Researcher: The target is methyltransferase type 11 from Pseudomonas: MIVSAIRDALAFSPEDQLLDLACGNGALSQYFFDECENFLGVDVSEILIDVAKRYFEQPKRQFVLADVGEYILSEPNPQRFTKVLCYGSFSYFPEHTARRVLTRLSEDFTNVDRIFIGNLPDLDLHEAFYTDGRTHDHELKKADSLIGIWRSPSEFKALAEECGWHSTIQRMPSDFYAGHYRYDVLLARDV

The starting minibinder is: MFIILKSSKEVQEIAKELSDAFLNGISSPEEFRELVKKILKENPDLTAQEVHVIEMFKDELFYA

Predicted structure:
């Protein structure tokens, strides 16, 4: 379900170079290894990156321990990448980091044509998650909260456009475990 | 998987154990859920928030 949505959105070609931002233990990443020529996974968790390296690392499937916000500034060859994935973690970026990542991707990663940002908490649907009838307003915009920063689809489209990306909102099927409060976004360049 | 970094060392070690079990071929969703239940029972001093982080990590692994 998640894998097919990503495949459909990113439209992999055999020559693609996939950058997986906040890749964790590589459990999702592994499904794309045969779709792409090269892969780099970046994650800030030493424990999860060590797992990813033990199970998956090969010459064309590399993993780097780094903070994504810092990595995006220090990548020595940003033009090598053609596709970007960020699943389940974008909401945990502080606002300035989220803007930095999207802007650097648009301005310096010039060969990236599509970005998939998945599992975003939808601010318009926060009451479907917080069902206790209490206010949670102060938590909805905190990157260090349980879910991170909640953005409506309209807010995310505005952020992406300010950073140079055209965005398409994608909803999950009704039987997806988080579909009642989460959505996906495909980013592409304006044509 | 980003939320694991913001968690205690105990939660991070649990995330490693779950990762190893998932990637070494625990072959059924039921076995994985039973492993999570066992780990939570063995760690009764985890906070409610820590338990929530582990459950979210389990769901992300399971629904990939």
């Amino acid at each position: 379900m998640i894998v097919s949505a990503i495949r459909d959105a990113l439209a992999f070609s055999p020559e693609d170079q996939l950058l997986d931002l906040a890749c964790g233990n590589g459990a999702l990443s592994q499904y794309f290894f045969d779709e792409c020529e090269n892969f780099l996974g970046v994650d800030v968790s030493e424990i999860l990156i060590d797992v990813a390296k033990r199970y998956f690392e090969q010459p064309k499937r590399q993993f780097v321990l780094a903070d994504v916000g810092e990595y995006i500034l220090s990548e020595p060859n940003p033009q090598r990448f053609t596709k970007v994935l960020c699943y389940g973690s974008f909401s945990y970026f502080p606002e300035h980091t989220a803007r930095r990542v999207l802007t650097r991707l648009s301005e310096d990663f010039t060969n990236v044509d599509r970005i998939f940002i998945g599992n975003l908490p939808d601010l318009d649907l926060h009451e479907a998650f917080y069902t206790d009838g209490r206010t949670h307003d102060h938590e909805l915009k905190k990157a260090d909260s349980l879910i991170g920063i909640w953005r409506s689809p309209s807010e995310f489209k505005a952020l992406a456009e300010e950073c140079g990306w055209h965005s398409t909102i994608q909803r999950m099927p009704s039987d997806f475990y988080a579909g009642h409060y989460r959505y996906d976004v495909l980013l592409a360049r304006d044509v | 998987m980003f939320i694991i970094l913001k968690s205690s060392k105990e939660v991070q070690e649990i995330a490693k154990e779950l990762s190893d079990a998932f990637l070494n071929g625990i072959s059924s969703p039921e076995e994985f859920r039973e492993l999570v239940k066992k780990i939570l029972k063995e760690n009764p001093d985890l906070t409610a928030q820590e338990v929530h982080v582990i459950e979210m990590f389990k769901d992300e692994l399971f629904y990939a």

Modeller: Every structure and outcome here is a computed prediction, untested by experiment.

Researcher: What does Lys16Gln+Tyr63Phe do to the binder?

Modeller: It is expected to hurt. Binder Lys16, in helix 2, lies against target Ile47 near the like-charged Arg54, while Tyr63, in the tail, rests on target Tyr177. The candidate has no reliable placement on the target, and neither mutation can be blamed alone.

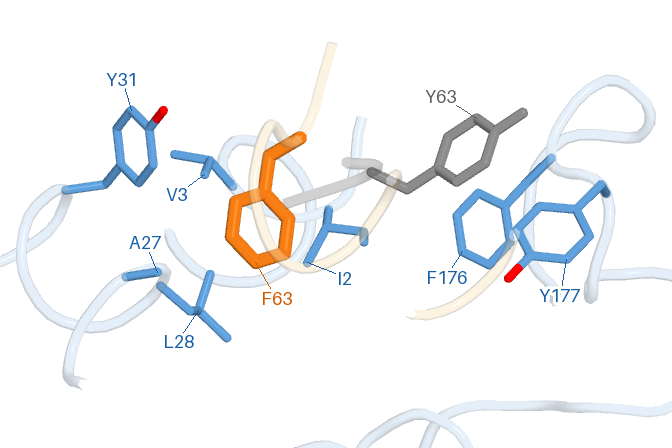
Tyr63Phe near target Phe176 and Tyr177, with the old side chain gray, the new one orange and target residues blue. Only one of the repeated predictions is pictured each time, with dashes for its possible hydrogen bonds; the text follows the consensus of the predictions, so the two can differ.

Researcher: And Asn24Asp, in helix 2?

Modeller: The modelled interaction gets stronger, making this the template. Aspartate keeps asparagine's packing and hydrogen bond with target Tyr55, while binder Asp20 now bonds to that tyrosine through backbone. A charged hydrogen-bond acceptor may suit this spot better.

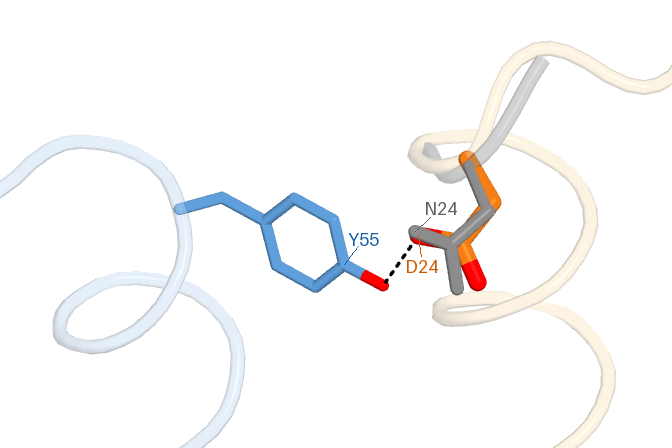
Asn24Asp beside target Tyr55.

Researcher: What about its neighbour, with Leu23Val?

Modeller: That is expected to be a much weaker binder. Leucine nestles against target Ala27, Tyr55 and Phe56, but with valine the docking becomes uncertain. The shorter side chain probably cannot fill this hydrophobic patch.

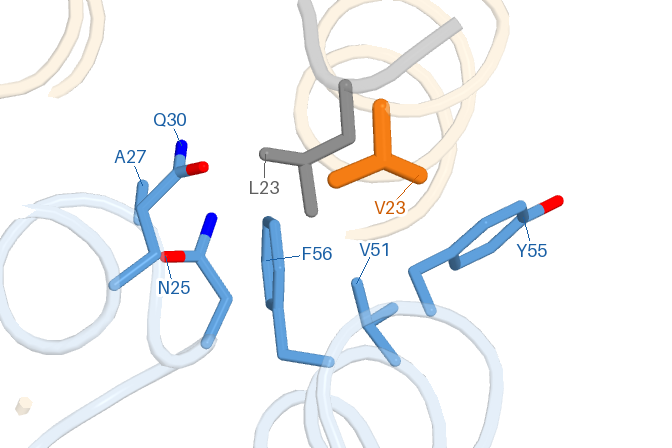
Leu23Val among target Ala27, Tyr55 and Phe56.

Researcher: How does Ser19Glu fare, also in helix 2?

Modeller: The modelled interaction gets far weaker. Serine hydrogen-bonds to target Asn25 and fits against it and Val51. Glutamate yields no dependable arrangement, perhaps because the space is too tight for a larger, charged group.

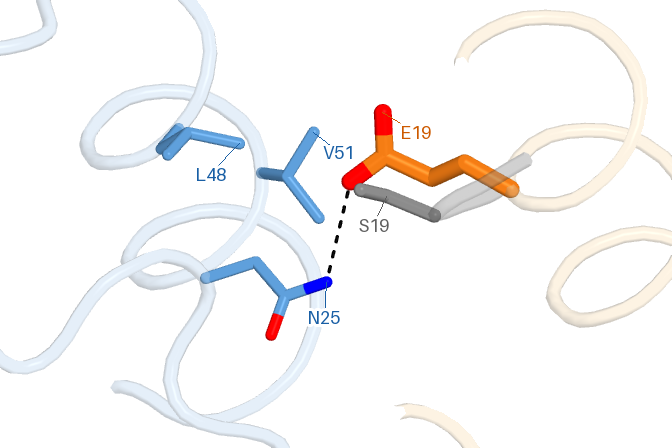
Ser19Glu near target Asn25, Leu48 and Val51.

Researcher: And Leu23Glu?

Modeller: It is expected to hurt badly, leaving the binder's position unresolved. Glutamate would bring charge to the patch formed by target Ala27, Tyr55 and Phe56. Together with valine, it suggests that both leucine's reach and its nonpolar character matter.

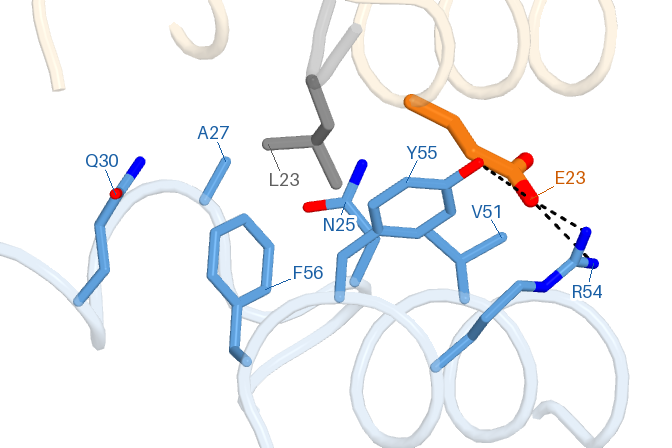
Leu23Glu near target Ala27, Tyr55 and Phe56.

Researcher: What happens with Glu13Tyr+Asp59Trp, in helices 2 and 4?

Modeller: The candidate is expected to be a weaker binder. Tyrosine packs against target Ile47, which glutamate only grazed, and tryptophan keeps aspartate's contact with target Tyr177. Binder Met1 gains backbone bonds to target Ala22 and Tyr87, but binder Phe2 and Ile3 lose their packing on target Tyr92, and Phe2 also leaves target Val44. That rearrangement may be the cost, though neither mutation is isolated.

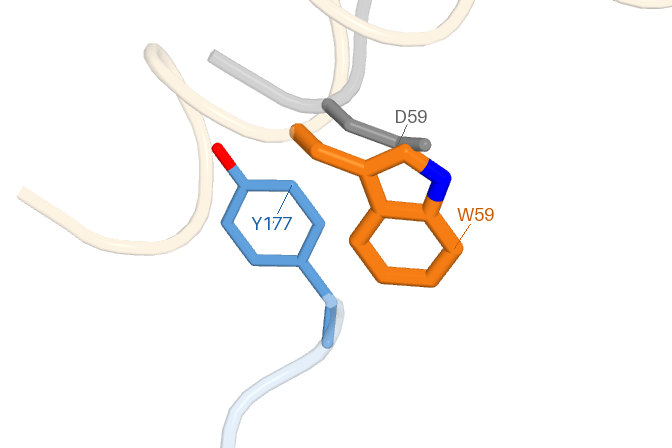
Asp59Trp beside target Tyr177.

Researcher: What about Gln49Lys, in helix 4?

Modeller: The modelled interaction is essentially unchanged, so the template stays. Glutamine brushes target Leu146, and lysine merely brushes that residue and Asp144. The opposite charges form no salt bridge.

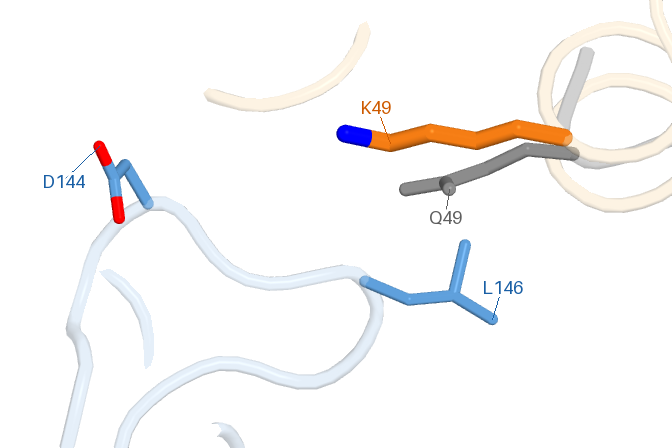
Gln49Lys near target Asp144 and Leu146.

Researcher: And Phe22Tyr, in helix 2?

Modeller: It is expected to make little difference and is not kept. The ring still rests on target Ala27, and its new hydroxyl hydrogen-bonds to target Tyr31. That bond may only repay the cost of displacing water.

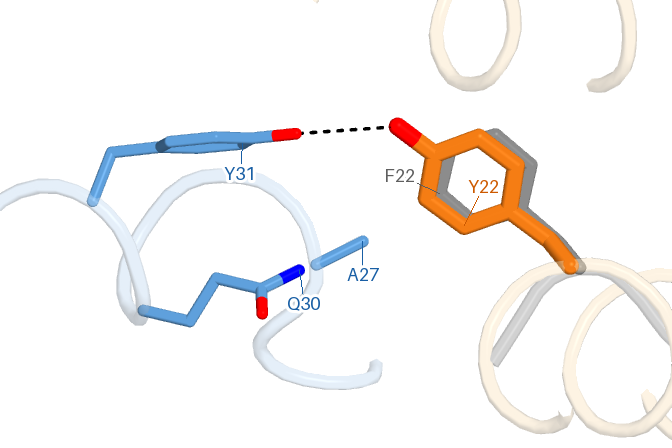
Phe22Tyr near target Ala27, Gln30 and Tyr31.

Researcher: How does Ile3Thr do, in helix 1?

Modeller: Predicted binding stays about level, and Ile3 remains. Isoleucine contacts target Tyr92 and Leu146, whereas threonine meets target Ala22 and bonds through its backbone to target Ser89. Binder Met1 gains a backbone bond to target Tyr87, while binder Phe2 leaves target Val44. These and other shifts seem to cancel.

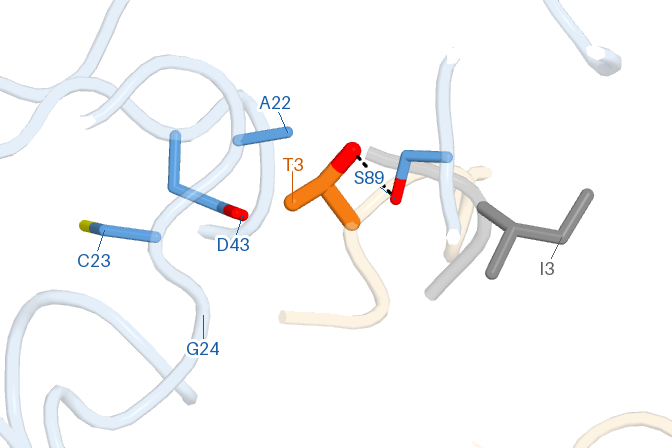
Ile3Thr near target Ala22 and Ser89, with the old binder laid onto the new pose.

Researcher: And Leu5Ala, in the same helix?

Modeller: This is expected to help, and it joins Asn24Asp in the template. Leucine packs against target Val44, while alanine reaches both Val44 and Ser45. A small, helix-friendly side chain plausibly lets the binder settle closer to that target loop.

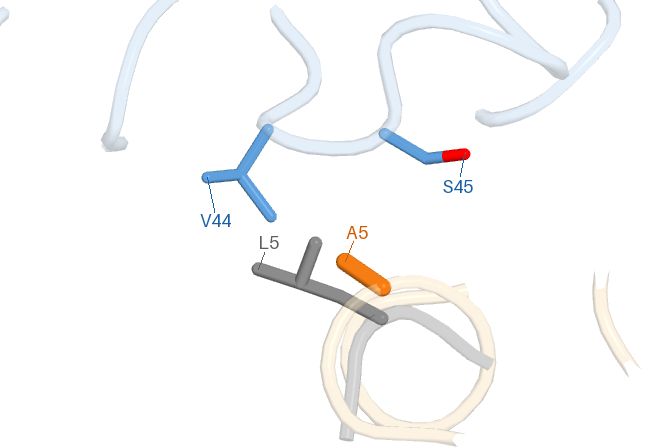
Leu5Ala beside target Val44 and Ser45.

Researcher: What does Ser19Asp give?

Modeller: A much weaker binder is expected, with no trustworthy docking. Although shorter than glutamate, aspartate seems no better a substitute for serine between target Asn25 and Val51. Bulk, negative charge or both could explain the two results.

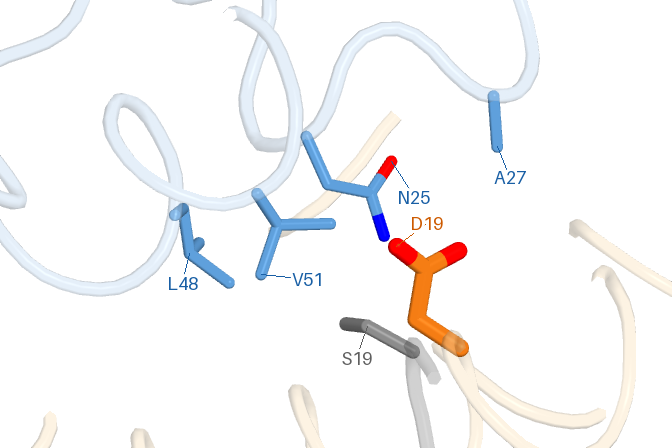
Ser19Asp near target Asn25 and Val51.

Researcher: What about Gln12Phe+Leu61Glu, in helices 2 and 4?

Modeller: The modelled interaction weakens sharply. In the template, Gln12 lies against target Ile47, and Leu61 just skims target Asn25 and Ala27. The candidate's placement is unreliable. The ring might crowd the interface, or glutamate might disturb the binder's own packing, but their effects cannot be separated.

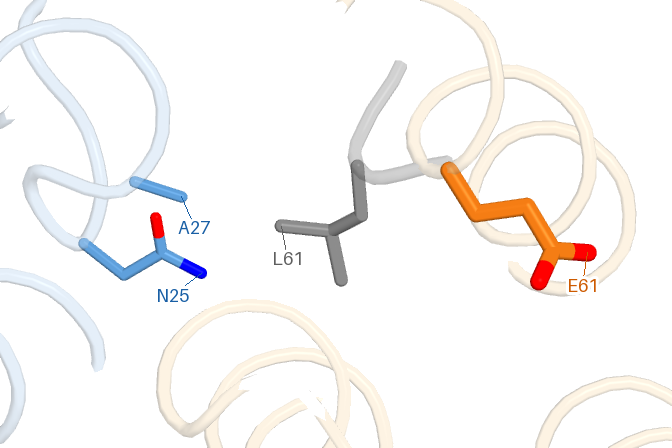
Leu61Glu near target Asn25 and Ala27, with the variant laid onto the earlier design's pose.

Researcher: And Lys16Phe?

Modeller: It is expected to hurt greatly. Phenylalanine keeps the contact with target Ile47, adds target Val51 and removes the positive charge near target Arg54. That looks favorable, so the contacts do not explain the loss.

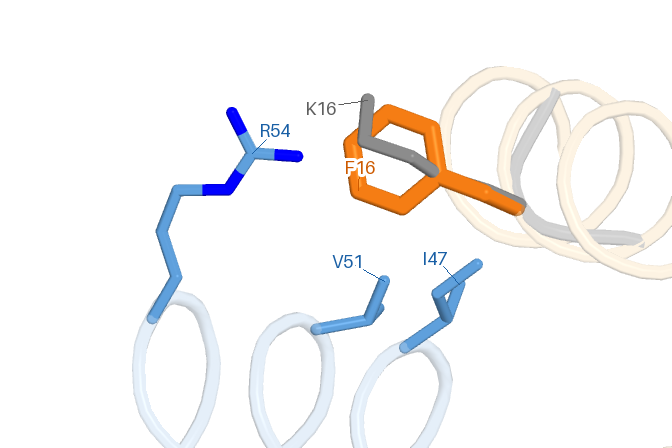
Lys16Phe near target Ile47, Val51 and Arg54.

Researcher: What happens with Phe2Pro+Ala64Arg, at opposite ends of the binder?

Modeller: The candidate is expected to be a stronger binder and becomes the template. Proline keeps phenylalanine's contact with target Tyr92 but gives up Val44. Where alanine hardly reached the target, arginine packs against its Ala27, Leu28 and Tyr31. Binder Glu60 also gains a hydrogen bond to target Asn119. Proline may steady the start of helix 1, and arginine's long chain may anchor the tail, but the credit belongs to the pair.

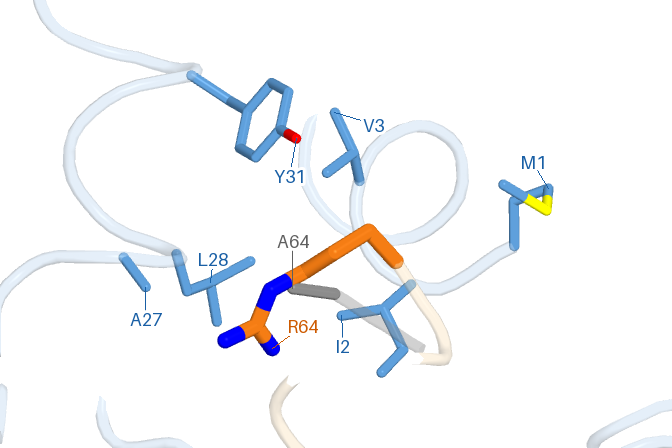
Ala64Arg near target Ala27, Leu28 and Tyr31.

Researcher: How about Gln49Arg?

Modeller: No real change is expected, and the template stands. Arginine turns glutamine's glancing touch on target Leu146 into packing and hydrogen-bonds to the backbone of target Asp144. Given the similar result with lysine, this position seems to contribute little.

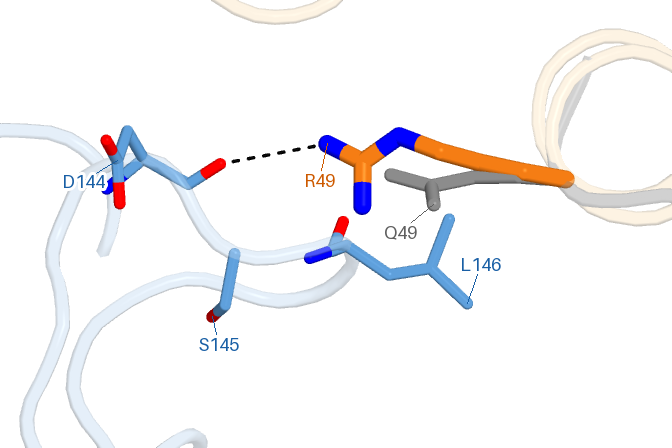
Gln49Arg near target Asp144, Ser145 and Leu146.

Researcher: And Met56Gln, in helix 4?

Modeller: The modelled interaction holds about steady, so methionine stays. Its packing against target Leu146 and Ile147 gives way to glutamine's hydrogen bonds with target Tyr92 and Arg182, apparently an even exchange.

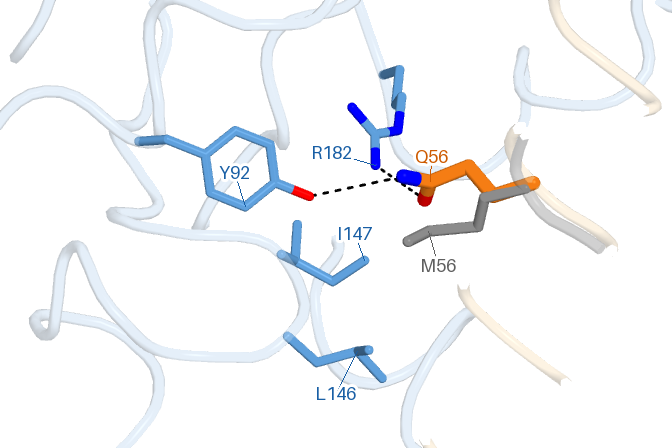
Met56Gln among target Tyr92, Leu146, Ile147 and Arg182.

Researcher: What does Tyr63Pro do?

Modeller: It is expected neither to help nor to hurt, and is not adopted. Proline retains the contact with target Tyr177 and adds target Ile2, while binder Glu60 loses its bond to target Asn119. An aromatic ring appears dispensable here.

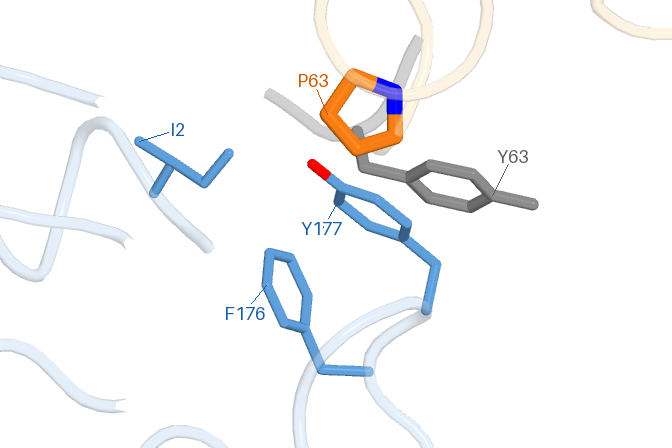
Tyr63Pro near target Ile2, Phe176 and Tyr177.

Researcher: Which design comes out best overall?

Modeller: The one carrying Phe2Pro+Leu5Ala+Asn24Asp+Ala64Arg, which is expected to be a much stronger binder than the start and has a confidently modelled interface.

Its sequence is: MPIIAKSSKEVQEIAKELSDAFLDGISSPEEFRELVKKILKENPDLTAQEVHVIEMFKDELFYR

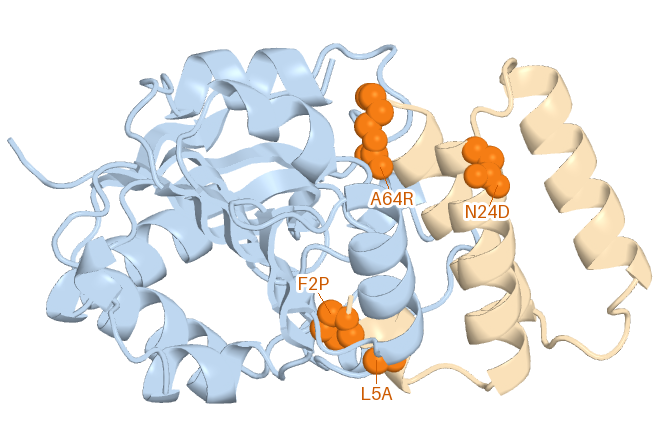
The final complex, with the target pale blue, the binder pale orange and side chains that differ from the start as orange spheres.

Researcher: So what does this target want from a binder?

Modeller: The predictions favor a close fit along binder helix 2. That means a small serine at 19 against target Asn25 and Val51, leucine at 23 against target Ala27, Tyr55 and Phe56, and aspartate at 24 bonding to target Tyr55. Binder Asp20 keeps a salt bridge with target Arg54, and Lys16 is best retained despite that nearby positive charge.

At the ends, they favor a small alanine at 5 against target Val44 and Ser45, and proline at 2 on target Tyr92 together with arginine at 64 against target Leu28 and Tyr31. Helix 4 covers target Leu146 and Ile147 with His52 and Met56. Binder positions 3, 22, 49, 56 and 63 tolerate the individual replacements tried, without predicted gain.

The predictions argue against acidic residues at 19, a shorter or charged side chain at 23, and phenylalanine at 16. An added contact or hydrogen bond is not enough by itself to make the modelled interaction stronger.